A lone tyrosine is the only aromatic residue in this site on Wallemia ribosomal protein S6, where a helix lies beside a strand. The binder is a nanobody, numbered sequentially along its chain. All structures and effects here come from comparing computed models, and none is measured.

Target sequence: MSYDAISIIACFFQGQIKMPLYNILCVAAHYPEIAPIRELLKTTTQIINNGGGLIKNVDYWGTQTLPNKMIRHQQIYDKGDYVHMSFLASPPLLKNVNNLLKLDPRVIRWQTTKEKM

Starting nanobody: QVQLVESGGGLVQAGGSLRLSCAASGFPFELFAMGWYRQAPGKQRELVAAINLLDTTLYGDSVKGRFTISRGNAKNTVYLQMNSLSVEDTAVYYCARNKTGYTLTSERSEYPYWGQGTQVTVSS

Predicted complex (target, then binder):
């Protein structure tokens, strides 16, 4: 058996056994009704599930006045709804999730962190 | 602020049915998991059913197939339909809100908010 075959097998097992755990803190626009926020969460969880990810938690942290007014999609926001999601995903799946959030008009800002473990 | 008010309890004959309601206020109802617990005299509270923001459900083993949890998001209300009741179902039933929206669990520490409870009594 060549050293290349052993390296391929080790790489394959590593890819199958371990997906990184990501956290996203999302600041969404505040709406009079909660349905737009619920739809954002449903869409995001569907993308994660369909891409082979595993959702750990989805938390709503509440509405906060933003410390500085934010401009997104040519609108000014002084409040935001904070949502936290944690999930296991491949890096390509995370890229797709980030693209979703980037294009969604309900999202003011988001920050992704990767957890070791 | 967070308020959970149960209703629909009462006396029912064995084999009968009863529907409990829990009216919720003070939080964005659609984004949180909700649960029903019960406590019989001299026993610890036990999970009966839970439902998350995606309407996925979890049931206690003793009620599977007989009880159904559901939610009416337009009315901010969670329901427990109880069929084929027996005397062992006699308990105070409590509505509870999970601290999160997705996780389904029987861990009591994950439910920081509770209603006052409604009595269900099943007579033979």
């Amino acid at each position: 058996m060549s050293y290349d075959a052993i390296s391929i097998i080790a790489c394959f097992f590593q890819g199958q056994i371990k997906m990184p755990l990501y956290n996203i803190l999302c600041v969404a626009a505040h709406y009079p009704e909660i349905a737009p926020i619920r739809e954002l969460l449903k869409t995001t969880t569907q993308i994660i599930n369909n891409g082979g990810g595993l959702i750990k938690n989805v938390d709503y942290w509440g509405t906060q006045t933003l410390p500085n007014k934010m401009i997104r999609h040519q609108q000014i926001y002084d409040k935001g709804d904070y949502v936290h999601m944690s999930f296991l995903a491949s890096p390509p799946l995370l890229k797709n999730v980030n693209n979703l959030l980037k294009l969604d008009p309900r999202v003011i800002r988001w920050q992704t962190t990767k957890e070791k473990m | 602020q967070v308020q959970l008010v149960e209703s629909g309890g009462g006396l029912v004959q064995a084999g009968g049915s009863l529907r409990l309601s829990c009216a919720a206020s003070g939080f964005p109802f659609e984004l949180f998991a909700m649960g029903w617990y019960r406590q019989a005299p001299g026993k610890q509270r036990e999970l009966v059913a839970a439902i998350n923001l995606l309407d996925t459900t979890l049931y206690g083993d003793s009620v599977k197939g007989r009880f159904t949890i559901s939610r009416g998001n337009a009315k901010n209300t969670v329901y427990l339909q109880m069929n084929s009741l027996s005397v062992e179902d006699t308990a105070v039933y409590y509505c509870a809100r999970n601290k999160t929206g997705y996780t389904l669990t029987s861990e009591r520490s994950e439910y920081p908010y509770w209603g006052q409870g409604t009595q269900v009594t099943v007579s033979s």

Each step mutates the working design, the best nanobody so far.

What happens on changing glutamate 30 to isoleucine, leucine 53 to glutamate and tyrosine 102 to tryptophan?

Prediction: The effect is strongly negative. The original residues meet target Ile34 and Arg38 from CDR1, Leu41 from CDR2, and Ile55 and Val58 from CDR3. The variant cannot be placed reliably. A charge beside hydrophobic Leu41 may be costly, but no mutation is isolated.

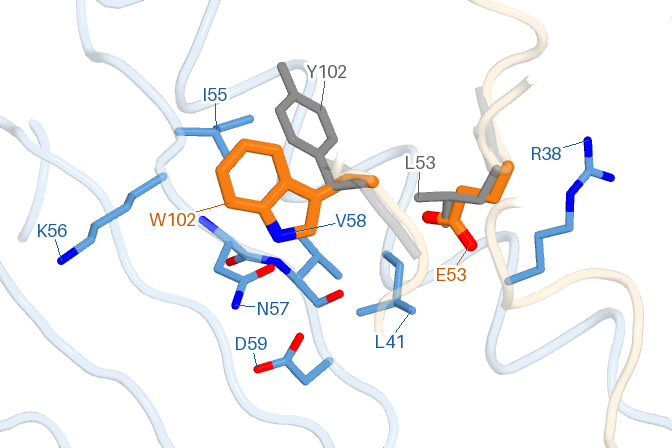
Tyrosine 102 to tryptophan and leucine 53 to glutamate, overlaid on the earlier pose, with old side chains gray, new ones orange and target residues, including Leu41, Ile55 and Val58, blue. The close-ups each come from a single predicted structure, whose polar contacts are dashed; the text counts only contacts that most of the models share.

What about glutamate 30 to aspartate, leucine 53 to phenylalanine and serine 106 to glycine?

Prediction: The variant ranks far higher and becomes the working design. Asp30 forms a salt bridge with target Arg38, Phe53 spans target Leu41 and Val58, and binder Leu54 gains target Thr45. Position 106 makes no lasting contact. The ring may fill the space between helix and strand, though the mutations share the credit.

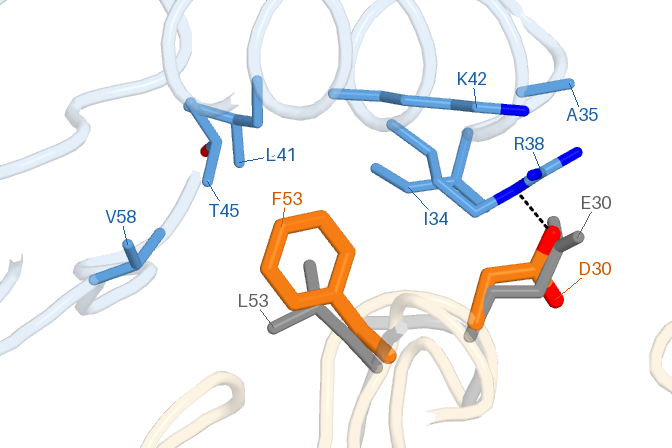
Leucine 53 to phenylalanine and glutamate 30 to aspartate, near target Arg38, Leu41 and Val58.

How does reverting only phenylalanine 53 to leucine fare?

Prediction: It is expected to hurt greatly. Leucine keeps target Leu41 and makes a backbone hydrogen bond to Arg38, but loses Val58, while binder Leu54 loses target Thr45. The ring's longer reach appears to matter.

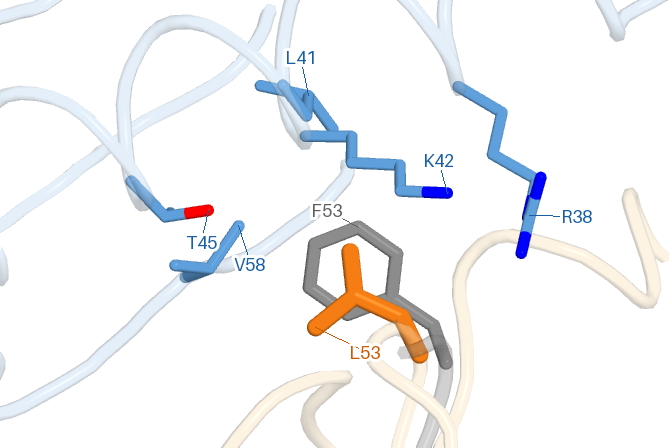
Phenylalanine 53 to leucine, beside target Leu41, Thr45 and Val58.

In CDR3, what does threonine 100 to serine do?

Prediction: The effect is positive, and serine is kept. Threonine rests against target Asp59, whereas serine only grazes Asn57, Val58 and Asp59. Binder Leu31 also picks up target Ile37. Shedding a methyl group may let the loop settle more comfortably along the strand.

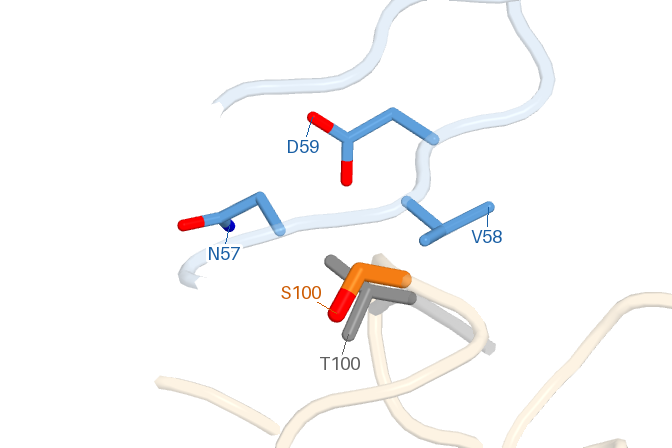
Threonine 100 to serine, alongside target Asn57, Val58 and Asp59.

And tyrosine 102 to serine?

Prediction: This step ranks far lower. The tyrosine now covers target Thr45, Ile55 and Val58. Serine retains only Val58, and a hydrogen bond to that residue's backbone apparently cannot replace the ring's broad surface.

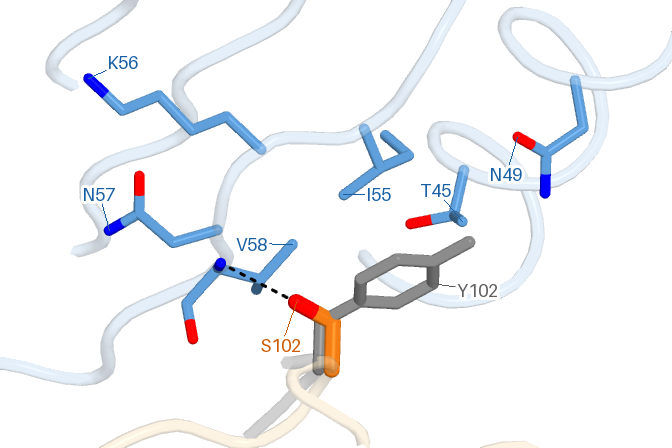
Tyrosine 102 to serine, facing target Thr45, Ile55 and Val58.

What follows from serine 100 to methionine?

Prediction: The effect is large and negative. Methionine presses on target Asn57 and Asp59, which serine only brushes, and binder Leu31 loses target Ile37. A long, nonpolar side chain probably crowds this polar stretch, so more contact need not mean a better fit.

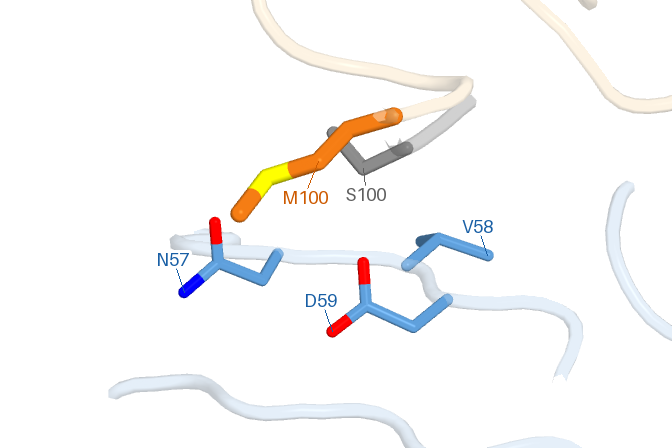
Serine 100 to methionine, with target Asn57, Val58 and Asp59.

How does tyrosine 102 to isoleucine compare?

Prediction: It ranks far below the working design. Isoleucine keeps target Ile55 and Val58 and adds Asn57, but misses Thr45. Binder Thr103 also loses its hydrogen bond to the target's Lys56 backbone. Hydrophobicity alone seems insufficient without tyrosine's shape and reach.

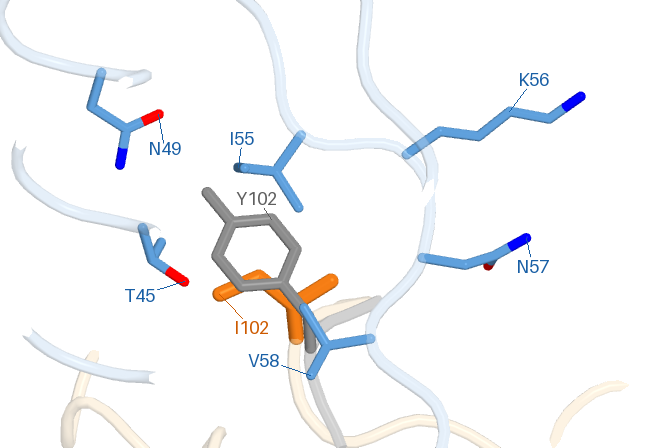
Tyrosine 102 to isoleucine, among target Thr45, Ile55, Asn57 and Val58.

In CDR1, what comes of leucine 31 to aspartate?

Prediction: The mutation is expected to hurt badly. Leucine nestles among target Ile34, Ile37, Arg38 and Tyr60, and with aspartate no dependable complex emerges. Burying a charge in this largely hydrophobic patch likely costs more than the nearby arginine can repay.

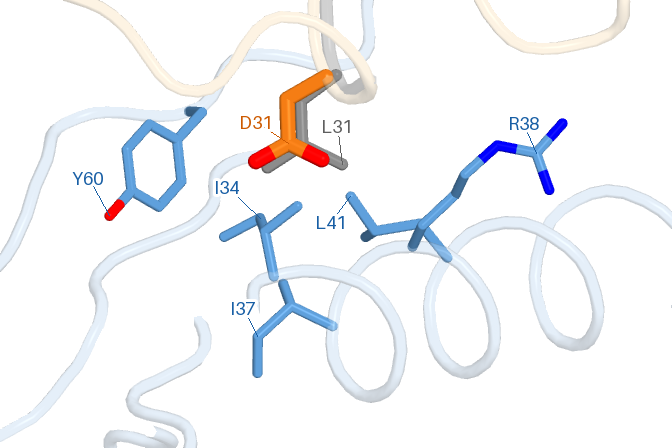
Leucine 31 to aspartate, overlaid on the earlier pose near target Ile34, Ile37, Arg38 and Tyr60.

What if a step combines aspartate 30 to leucine, leucine 31 to tyrosine and phenylalanine 32 to arginine?

Prediction: The combination ranks far lower. The original trio covers target Ile34, Ile37, Arg38 and Tyr60, while the variant's placement is uncertain. Swapping negative charge for positive near Arg38, or crowding the patch, could be responsible.

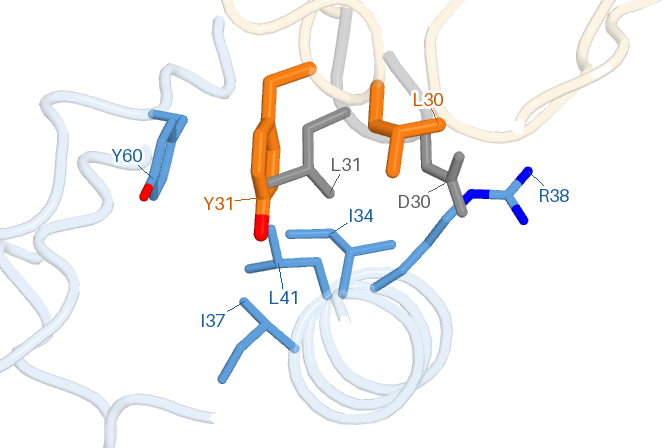
Leucine 31 to tyrosine and aspartate 30 to leucine, near target Ile34, Arg38 and Tyr60.

What about proline 28 to methionine, leucine 54 to aspartate and lysine 99 to asparagine?

Prediction: Their joint effect is strongly negative. Beforehand, Pro28 touches target Ile34 and Tyr60, Leu54 lies against target Lys42 and Thr45, and Lys99 has no stable partner on the target. The variant yields no trustworthy pose, so contacts cannot identify the cause.

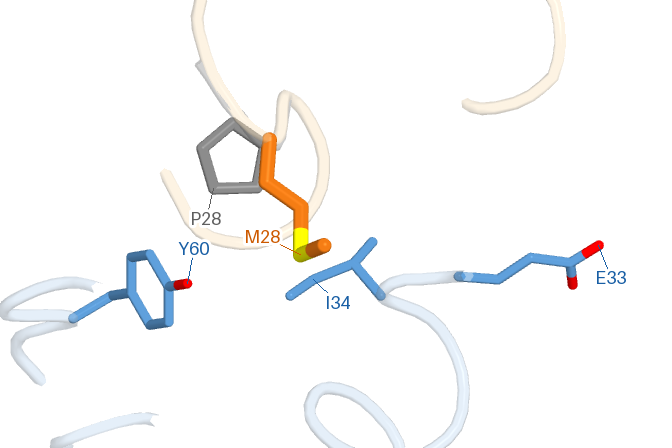
Proline 28 to methionine, overlaid on the earlier pose beside target Glu33, Ile34 and Tyr60.

How does CDR3 take serine 100 to alanine, tyrosine 102 to tryptophan and threonine 103 to valine?

Prediction: These mutations are expected to hurt severely. The original residues line the target strand from Ile55 to Asp59, but the variant finds no convincing position. Lost hydroxyls or the larger ring may matter, though tryptophan is again not tested alone.

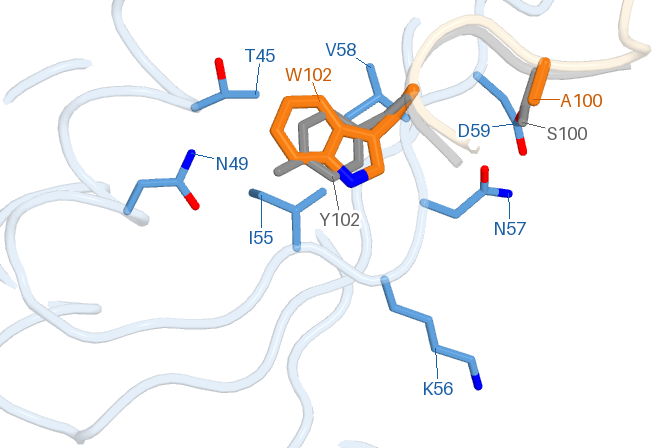
Tyrosine 102 to tryptophan and serine 100 to alanine, with target Thr45, Ile55, Val58 and Asp59.

What results from proline 28 to alanine with aspartate 30 to glutamate?

Prediction: The pair ranks higher, and both are carried forward. Position 28 still touches target Ile34 and Tyr60, and position 30 still meets Ile34 and Arg38. Binder Phe53 gains packing against target Arg38, while binder Leu31 gives up Ile37, so that contact seems dispensable. These shifts do not clearly explain the gain.

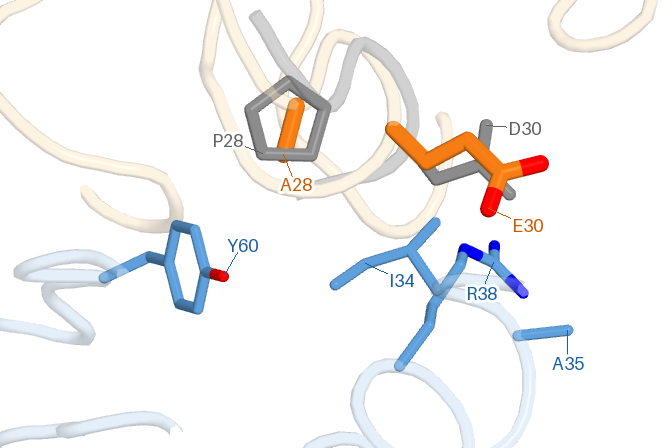
Aspartate 30 to glutamate and proline 28 to alanine, near target Ile34, Arg38 and Tyr60.

What do phenylalanine 32 to tyrosine and threonine 103 to isoleucine do together?

Prediction: The effect is negative. Position 32 trades packing against target Tyr60 for a hydrogen bond to its backbone, and position 103 makes the opposite trade at target Lys56. Either exchange could account for the decline.

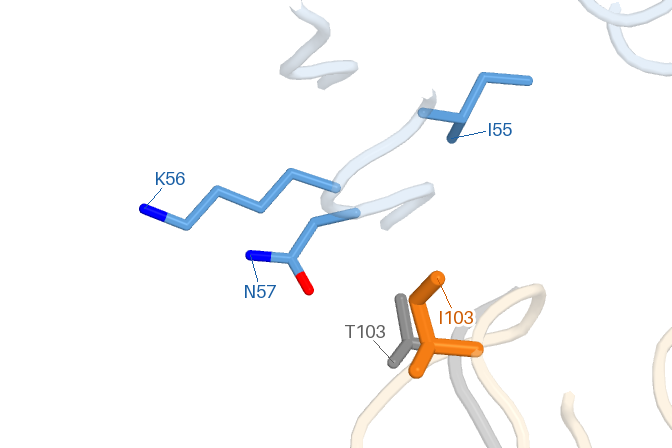
Threonine 103 to isoleucine, beside target Ile55, Lys56 and Asn57.

How about phenylalanine 53 to tyrosine?

Prediction: The added hydroxyl is expected to hurt. The ring keeps target Arg38, Leu41 and Val58, with new hydrogen bonds to Thr45 and the Leu41 backbone. The contacts alone do not explain the loss, but stripping water from the hydroxyl may cost more than these bonds return.

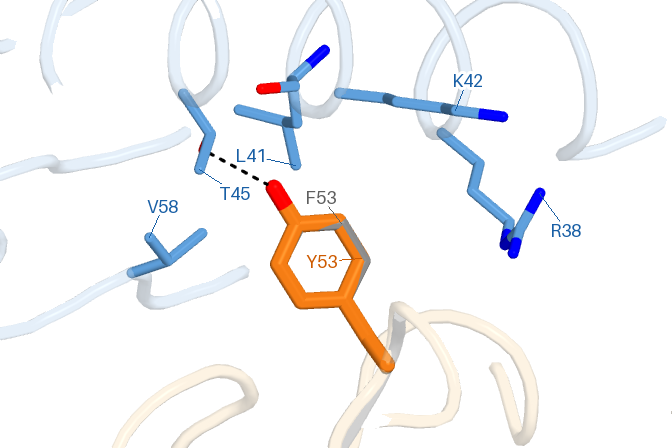
Phenylalanine 53 to tyrosine, among target Arg38, Leu41, Thr45 and Val58.

What if phenylalanine 53 to tyrosine comes with glycine 101 to serine and tyrosine 102 to phenylalanine?

Prediction: This variant ranks far lower. Tyr53 again bonds to target Leu41 and Thr45, while Phe102 loses Thr45. Ser101 preserves the backbone pairing with target Val58 and adds packing and hydrogen bonding there, and binder Thr103 switches from target Lys56 to Asn57. The loop may be displaced, though no single cause is established.

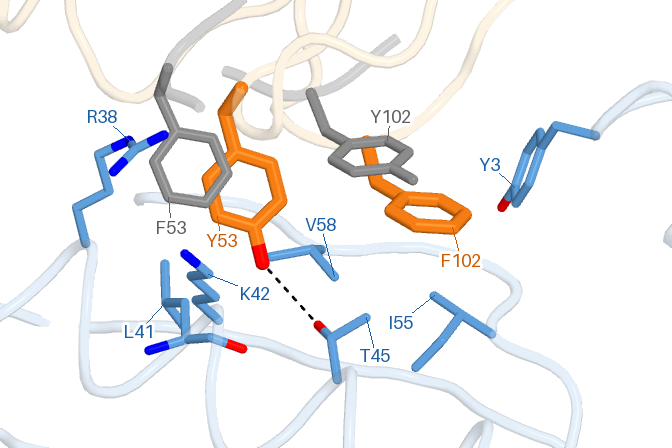
Phenylalanine 53 to tyrosine and tyrosine 102 to phenylalanine, around target Leu41, Thr45, Ile55 and Val58.

What happens with phenylalanine 32 to tyrosine, serine 100 to phenylalanine and threonine 103 to glycine?

Prediction: The effect is strongly negative. In the working design, Ser100 now hydrogen bonds to target Asp59 and the Val58 backbone, and phenylalanine replaces these bonds with packing. Tyr32 again swaps packing for a bond to target Tyr60, and Gly103 lets go of target Lys56. Bulk at position 100 is a plausible contributor, as with methionine.

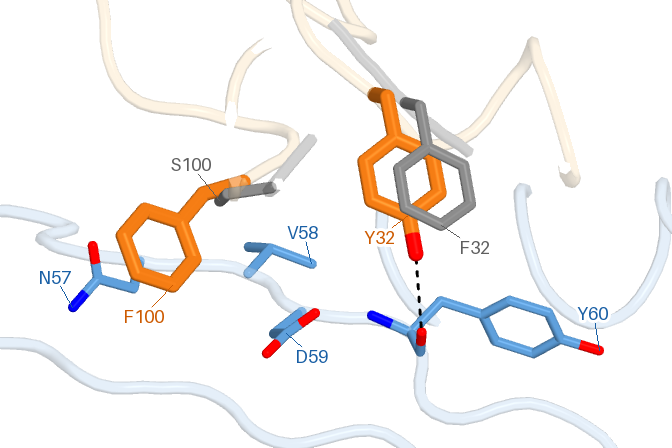
Serine 100 to phenylalanine and phenylalanine 32 to tyrosine, along target Asn57, Val58, Asp59 and Tyr60.

The best design overall carries proline 28 to alanine, leucine 53 to phenylalanine, threonine 100 to serine and serine 106 to glycine, with position 30 back at glutamate. It ranks far higher than the start, and its interface is predicted with confidence.

Final nanobody: QVQLVESGGGLVQAGGSLRLSCAASGFAFELFAMGWYRQAPGKQRELVAAINFLDTTLYGDSVKGRFTISRGNAKNTVYLQMNSLSVEDTAVYYCARNKSGYTLTGERSEYPYWGQGTQVTVSS

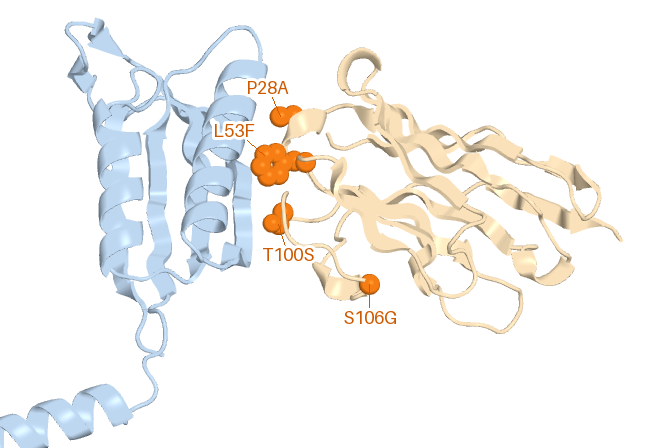
The final complex, with the target pale blue, the binder pale orange and side chains that differ from the start as orange spheres.

The predictions favor a binder that covers the target's hydrophobic surface while hydrogen bonding along its strand. In CDR1, that means nonpolar Ala28, Leu31 and Phe32 around target Ile34 and Tyr60, and an acidic residue at 30 beside target Arg38. In CDR2, phenylalanine at 53 bridges target Leu41 and Val58 and outranks both leucine and tyrosine, while Leu54 rests on the helix.

In CDR3, they favor a small, polar serine at 100, Gly101 paired with the target's Val58 backbone, tyrosine at 102 reaching target Thr45, and Thr103 bonded to the target's Lys56 backbone. The evidence is firmest at binder positions 31, 53, 100 and 102, which are each mutated alone. There the predictions argue against a negative charge at 31, a shorter side chain or added hydroxyl at 53, bulk at 100 and loss of the ring at 102.